The binder covered a largely hydrophobic surface on a thioredoxin-like fold domain-containing protein from the Solemya velum gill symbiont. An exposed loop ran through the middle of the site, with a helix on one side and further loops on the other.

Target: MATSMNDELTQATNLQQLGNEVKRSGRPLLLLFTQEHCDYCHRLKEEIFLPMNRNAAERERVLIREVSIDLGNEITYFDGTVEEGYLFFKKYGLFVTPTVILLDSTGTQIGKPLLGANTLEMYGWYLDVAIDDARQTILANQK

Starting binder, an 86-residue minibinder: DDEEEELMEKVLEKAEEFFEENAEEIRELIADGDTFVTIVIIVEVQDNGKTLVVRIKMELAGEIKTEDDFRRYVRRVVRRYFRERR

Co-folded model of the target and the binder:
């Protein structure tokens, strides 16, 4: 019996490669910005994003990646530069965790950020709408 | 000492600049009781040619009700950071 070795969110490491995957698959890139001492971040991961990641239908809708802003991990940005995750967070003008943004193949943000956490029912609603809108935007832009 | 105090004052100035630049959004976050957030202010200052990155973390719970509450909390966190780094 295979064990679930990947019951954690995958960290974003190469946004250029992820952008290419967005282009190829039509799935928006969802970045969840978190930090280590952030109870609301842990709640959303456990209650929302990890269950989504286990669901094959959800994996076909959206590419889910985590950006930890306080672990010192470096990320290859869409332009090929390599910087720490917190600089990427600041580049999008963000200052709240947890925050979700949805990106197209070039790193352009689709819609507004989802700031913070809500009740699970409300959050799920906002997230579903945001993902569906992002999918429609990406499909509309493909010619 | 005087060097630590000067560095702390630079961080406080940068944090105030952040607040002024984002005051409207911060006010909206404080007013919204249904959204739970951790605000993180990331301040970079020079310390003897090296970049010091200070992360000021604030969970918006019922204690932060006004912009003045926000400012007081930020100052408290910064002062604690510099006290603890000694």
């Amino acid at each position: 019996m295979a064990t679930s070795m990947n019951d954690e969110l995958t960290q974003a490491t190469n946004l250029q490669q992820l952008g290419n995957e967005v282009k190829r698959s039509g799935r928006p890139l969802l970045l969840l910005f978190t930090q280590e001492h952030c109870d609301y971040c842990h709640r959303l991961k456990e209650e929302i994003f990890l269950p989504m990641n286990r669901n094959a239908a959800e994996r076909e809708r959206v590419l889910i990646r985590e950006v930890s802003i306080d672990l010192g991990n470096e990320i290859t940005y869409f332009d090929g530069t390599v910087e720490e995750g917190y600089l990427f967070f600041k580049k999008y003008g963000l200052f709240v965790t947890p925050t979700v943004i949805l990106l197209d193949s070039t790193g352009t943000q689709i819609g507004k950020p989802l700031l913070g956490a809500n009740t699970l029912e409300m959050y799920g609603w906002y997230l579903d709408v945001a993902i569906d809108d992002a999918r429609q935007t990406i499909l509309a832009n493909q010619k | 000492d005087d060097e630590e105090e000067e560095l702390m004052e630079k961080v406080l100035e940068k944090a105030e600049e952040f607040f002024e630049e984002n005051a409207e959004e911060i006010r909206e976050l404080i007013a919204d009781g249904d959204t739970f957030v951790t605000i993180v202010i990331i301040v970079e200052v020079q310390d003897n040619g090296k970049t010091l990155v200070v992360r000021i973390k604030m969970e918006l719970a019922g204690e932060i009700k006004t912009e003045d509450d926000f400012r007081r909390y930020v100052r408290r966190v910064v002062r604690r950071y510099f006290r603890e780094r000694r």

The binder's first strand paired with the target's backbone at F95 and T97, while its first helix gathered around the F95 ring. The loop between them lay against the target's Y40 and G116–N118, and the second strand faced the target's Q35, I69 and D70. All structures and effects described here were computed, not measured. Each mutant was made from the baseline, the best design up to that point, and compared with it.

## Mutant 1: the loop aspartate

The binder's D34 only grazed the target's A117 and N118. After D34→M, predicted affinity was about the same, so the baseline stood. The methionine reached the target's L115 and the binder's F36 met G116, but F36 lost its backbone hydrogen bond to A117. Gain and loss may have cancelled.

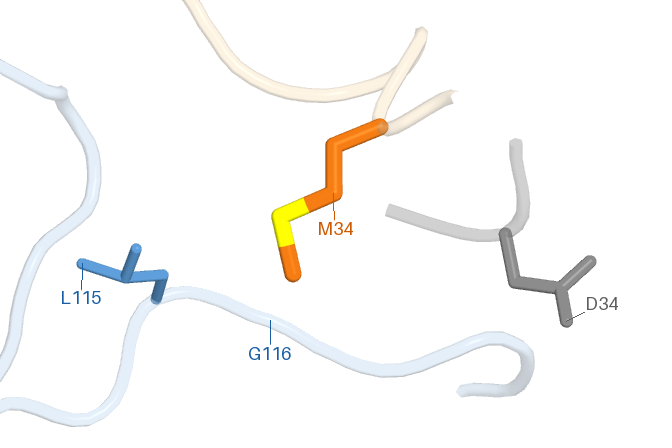
D34→M near the target's L115 and G116, with the old binder laid onto the new pose, the old side chain gray, the new orange and target residues blue. These views use one predicted model apiece and draw its polar contacts as dashes; the text follows the consensus of the predictions, so the two can differ.

## Mutant 2: the strand threonine

The binder's T38 paired through its backbone with the target's T97. Swapped into the baseline, T38→S did not appreciably alter modelled binding and was not kept. Serine preserved the pairing, and the binder's I42 gained a backbone hydrogen bond to the target's K90. The threonine methyl appeared dispensable.

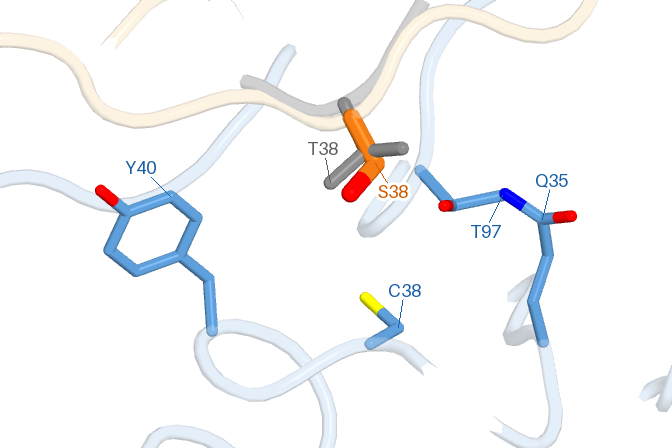
T38→S beside the target's Q35, C38, Y40 and T97.

## Mutant 3: helix and loops

In I26→E/F36→Y/L60→F, the binder's I26 had rested on the target's F95, F36 had met Y40 and bonded to the A117 backbone, and L60 had brushed Y40. Adding these mutations was expected to make binding far weaker, and they were dropped. No reliable pose emerged. Placing a carboxylate against F95 is a plausible cause, though the three effects could not be separated.

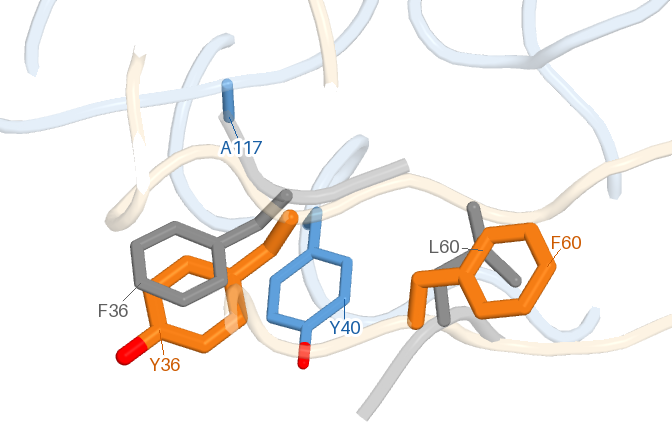
F36→Y and L60→F with the target's Y40 and A117.

## Mutant 4: helix and first strand

E25→R/T38→V/E44→R replaced binder residues that lay against the target's F95, paired with T97 and hydrogen-bonded to Y86, respectively. This mutant was a far weaker predicted hit than the baseline and was discarded. It could not be placed with confidence, so contacts offered no explanation. Two charge reversals came together, one near the target's K90, where repulsion was conceivable.

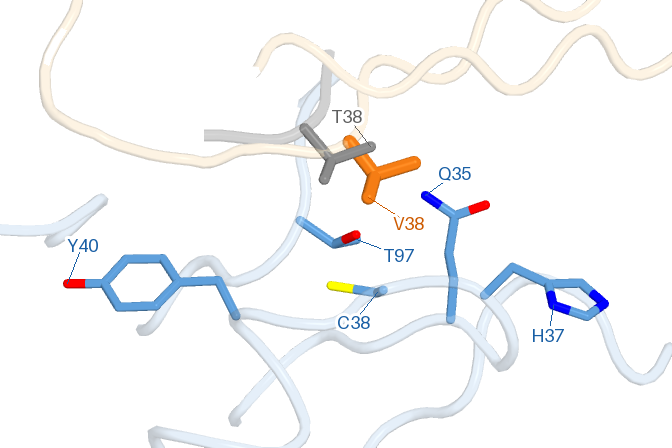
T38→V among the target's Q35, H37, C38, Y40 and T97.

## Mutant 5: the second-strand valine

The binder's V53 hardly reached the target's Y86. The V53→M variant showed reduced predicted binding, and valine stayed. Methionine did pack against Y86, so the contacts did not explain the loss. Perhaps the strand was better served by a compact, β-branched residue.

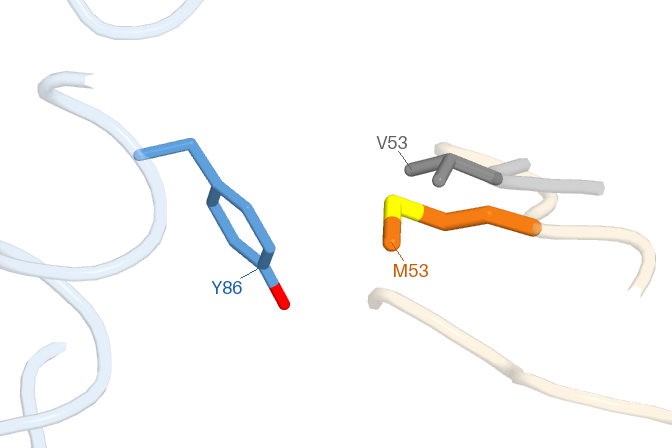
V53→M next to the target's Y86.

## Mutant 6: the strand glutamate

The binder's E44 hydrogen-bonded to the target's Y86. After E44→D, computed affinity was essentially unchanged, and the baseline remained. The shorter acid formed a salt bridge with the target's K90 instead, and the binder's I42 again gained its backbone bond to K90. One polar partner seemed about as good as the other.

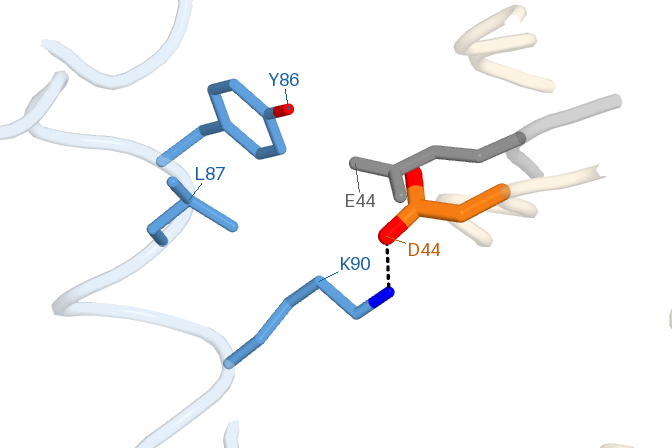
E44→D with the target's Y86, L87 and K90.

## Mutant 7: the helix leucine

The binder's L29 belonged to the cluster around the target's F95. Swapped into the baseline, L29→V impaired predicted binding and was set aside. Valine made no consistent contact with the target. It was probably too short to cover the ring, and it is also a poorer helix former.

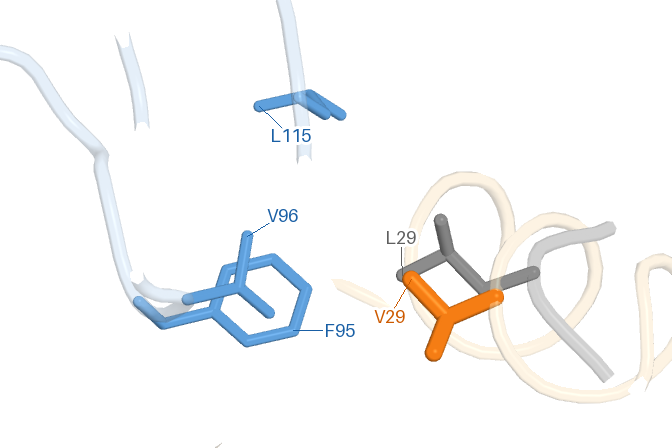
L29→V near the target's F95, V96 and L115.

## Mutant 8: the first-strand valine

The binder's V40 touched the target's I69 and F89 and paired with the F95 backbone. Adding V40→A was expected to tighten binding, and this became the baseline. Alanine gave up I69 but kept F89 and the pairing, and the binder's I42 bonded through its backbone to the target's K90. That bond had also appeared in two neutral mutants, so it was unlikely to be the whole explanation. A smaller side chain may have let the strand settle more comfortably.

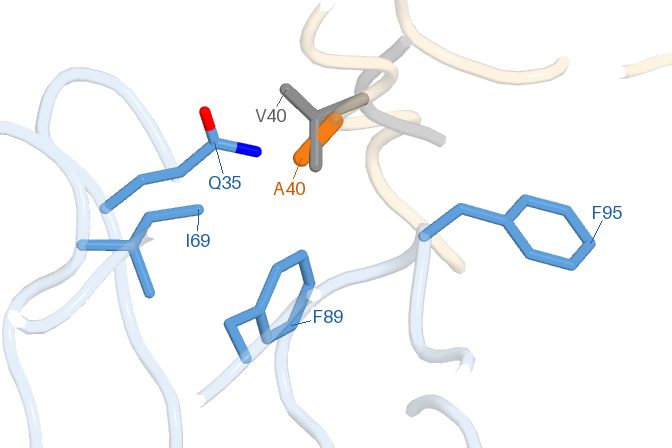
V40→A with the target's Q35, I69, F89 and F95.

## Mutant 9: helix, loop and strand

Before I26→L/V37→S/T38→F, these binder positions contacted the target's F95, V96 and T97 in turn. The mutant was a much weaker predicted hit, and the baseline held. Leucine still met F95, and phenylalanine kept the T97 pairing while reaching the target's C38 and Y40. Serine, however, only skimmed V96, and the binder's K57 lost its salt bridge to the target's D70. Lost hydrophobic packing or crowding by the new ring may have outweighed the added contacts.

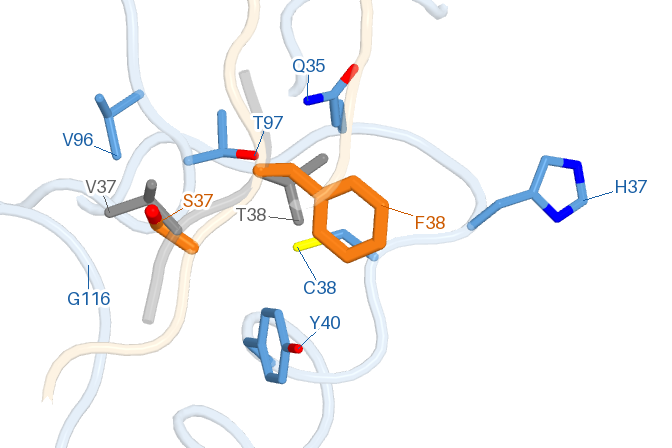
T38→F and V37→S among the target's Q35, H37, C38, Y40, V96, T97 and G116.

## Mutant 10: the strand arginine

The binder's R55 hydrogen-bonded to the backbone of the target's I69 and lay against D70. The R55→M variant showed improved predicted binding and was carried forward with A40. Methionine packed against the target's D70 and Y86. The binder's T35 gained a hydrogen bond to the target's N118, while its I42 lost the bond to K90 and its E44 left Y86. An uncharged chain probably cost less to bury between I69 and Y86.

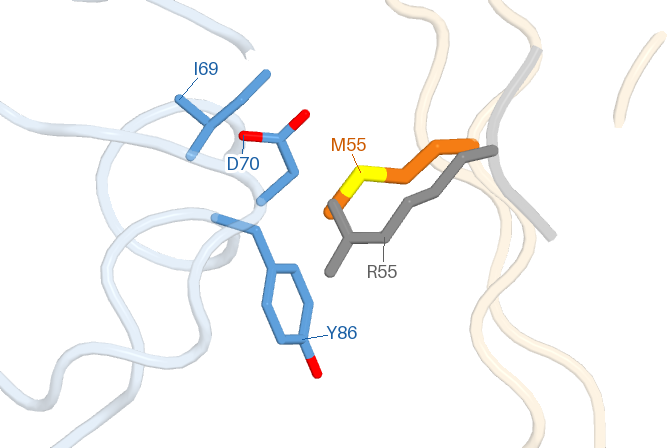
R55→M with the target's I69, D70 and Y86.

## Mutant 11: helix and strand hydrophobicity

In F18→Y/I26→V/T38→I, the first two binder residues had covered the target's F95, and T38 had touched Q35 and paired with T97. After these mutations, predicted affinity was far lower, and none was kept. No trustworthy pose was obtained. A disturbed F95 cluster and extra bulk on the binder's strand were both possible causes.

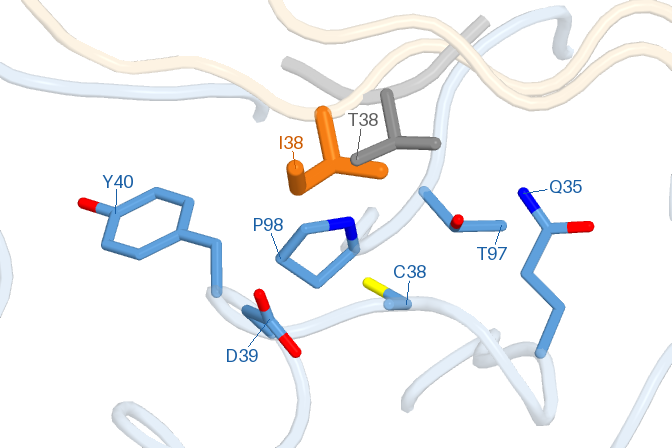
T38→I amid the target's Q35, C38, D39, Y40, T97 and P98.

## Mutant 12: along the central loop

N22→H/V37→S/I42→L altered binder residues lying against the target's F95, its V96, and its Y86, F89 and K90, respectively. Swapped into the baseline, the set impaired modelled binding and was dropped. Histidine added the target's G93 and leucine kept all of isoleucine's partners, but serine again made only glancing contacts. The binder's L29 also left the target's F95. Both mutants carrying S37 had fared poorly, which suggested, without isolating it, a preference for a hydrophobic residue there.

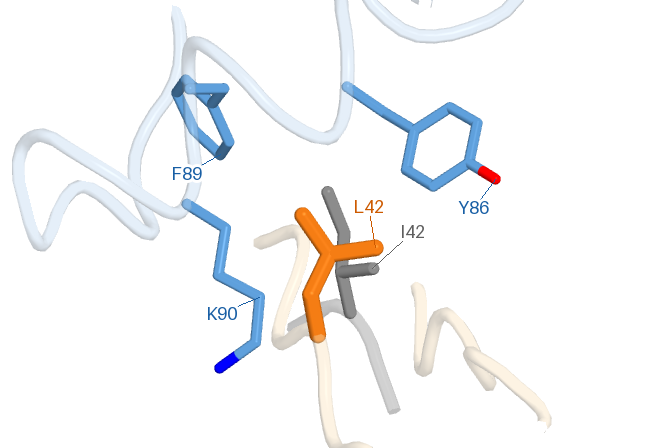
I42→L against the target's Y86, F89 and K90.

## Mutant 13: the loop phenylalanine

The binder's F36 rested on the target's Y40 and bonded to the A117 backbone. Adding F36→L was expected to make little difference to binding, so phenylalanine stayed. Leucine retained both interactions, although the binder's T35 lost its bond to the target's N118. An aromatic ring apparently was not required.

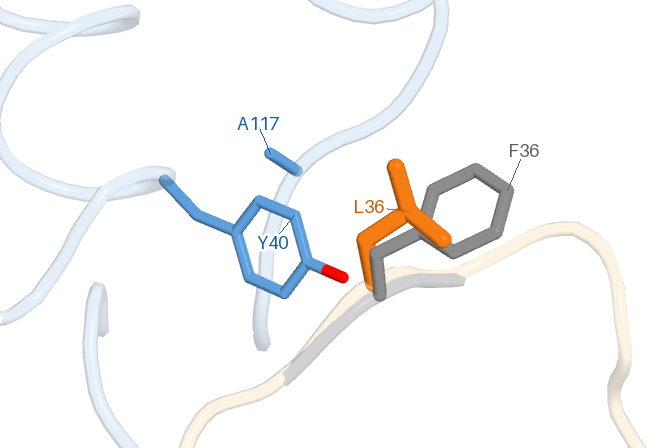
F36→L with the target's Y40 and A117.

## Mutant 14: loop and second strand

In T35→M/F36→V/M55→K, the binder's T35 had contacted the target's G116 and N118, F36 its Y40 and A117, and M55 its D70 and Y86. This was a far weaker predicted hit and went no further. M35 lay on G116 and A117, but V36 scarcely reached Y40 and lost the backbone bond, and K55 only brushed I69. Shortening the binder's residue 36 and recharging 55 may both have contributed.

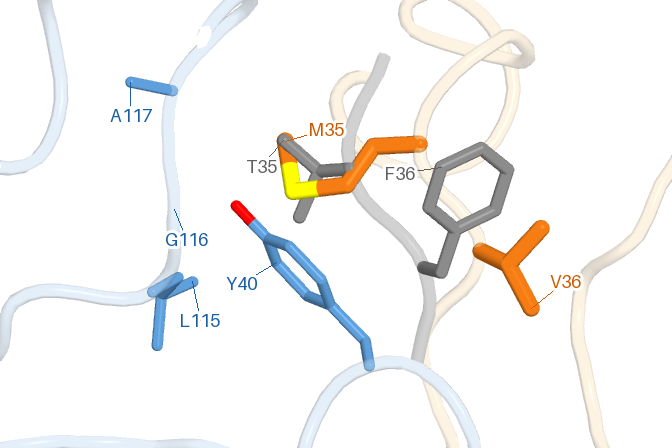
T35→M and F36→V, with the old binder laid onto the new pose, near the target's Y40, L115, G116 and A117.

## Mutant 15: threonine, leucine and arginine

Before D34→T/V53→L/K57→R, the binder's D34 grazed the target's A117 and N118, V53 lay on Y86, and K57 formed a salt bridge with D70. The variant showed reduced predicted binding and was not retained. Threonine stayed peripheral, leucine shifted to the target's K90, and arginine traded D70 for a hydrogen bond to the target's Q35. The binder also lost its L29 contact with the target's F95 and its loop bonds to A117 and N118, suggesting a broader slip.

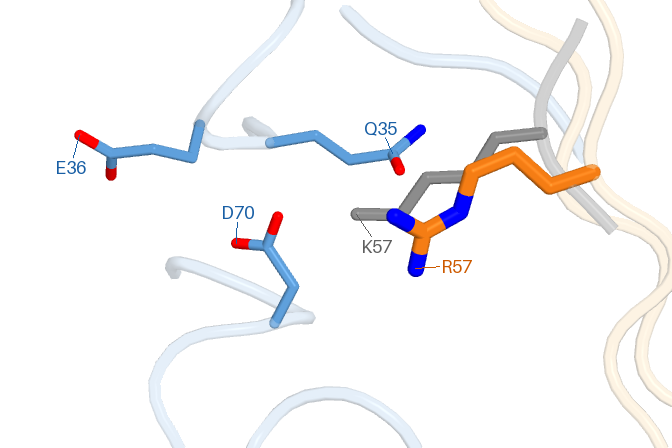
K57→R with the target's Q35, E36 and D70.

## Mutant 16: methionine, leucine and isoleucine

In D34→M/V37→L/K57→I, the binder's D34 had been barely engaged, V37 had touched the target's V96, and K57 had bridged to D70. After these mutations, predicted affinity was higher, and they joined the baseline. Leucine spanned the target's Y40, V96 and L115, methionine met G116, and isoleucine only brushed Q35. The binder's L29 added the target's V96, and its M55 reached I69. Broader hydrophobic packing seemingly outweighed losing the salt bridge and the bonds to the target's A117 and N118. D34→M alone had been neutral on an earlier baseline, so L37 was an attractive explanation, but an untested one.

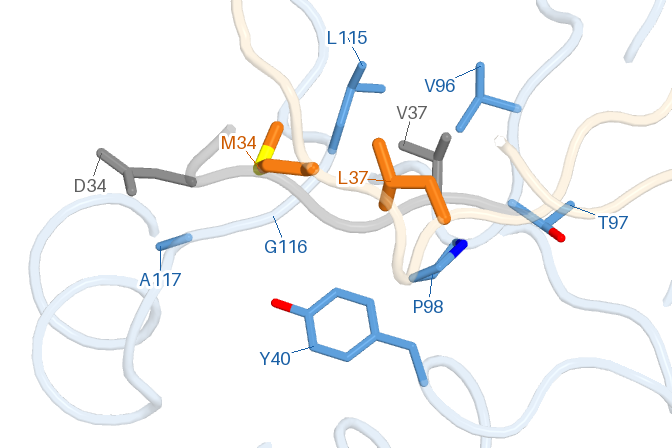
V37→L and D34→M with the target's Y40, V96, T97, P98, L115, G116 and A117.

## What the target wants

The best design was mutant 16, carrying D34→M/V37→L/V40→A/R55→M/K57→I. It had a confidently modelled interface and was predicted to bind far better than the starting binder.

Final binder: DDEEEELMEKVLEKAEEFFEENAEEIRELIADGMTFLTIAIIVEVQDNGKTLVVMIIMELAGEIKTEDDFRRYVRRVVRRYFRERR

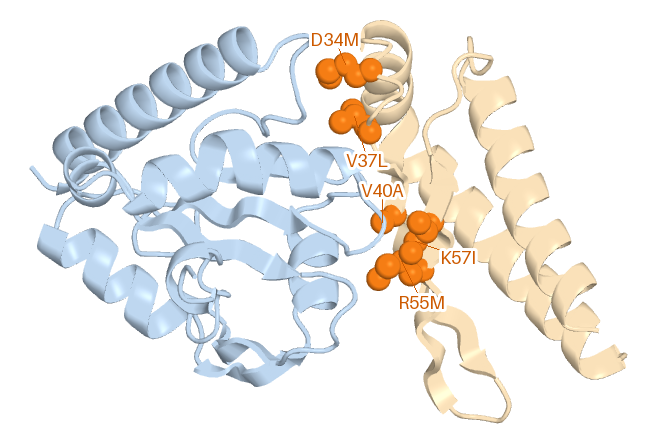
The final complex, with the target pale blue, the binder pale orange and side chains that differ from the start as orange spheres.

The predictions favored a strand paired with the target's F95 and T97 backbone, surrounded by well-fitted nonpolar side chains. The binder's F18, E25, I26 and L29 enclosed F95, with leucine's reach preferred to valine's at 29. On the binder's first strand, threonine or serine suited 38, alanine beat valine at 40, and I42 covered the target's Y86, F89 and K90. Elsewhere on the binder, the predictions favored phenylalanine or leucine at 36, probably a sizeable hydrophobic residue at 37, valine at 53 and methionine over arginine at 55. The salt bridge to the target's D70 and the hydrogen bonds to its A117 and N118 appeared expendable.

The clearest things to avoid were shortening the binder's L29 and lengthening its V53. The predictions also argued against changing its I26, putting serine at 37 or placing a larger or more hydrophobic residue at 38, though those were only tested alongside other mutations.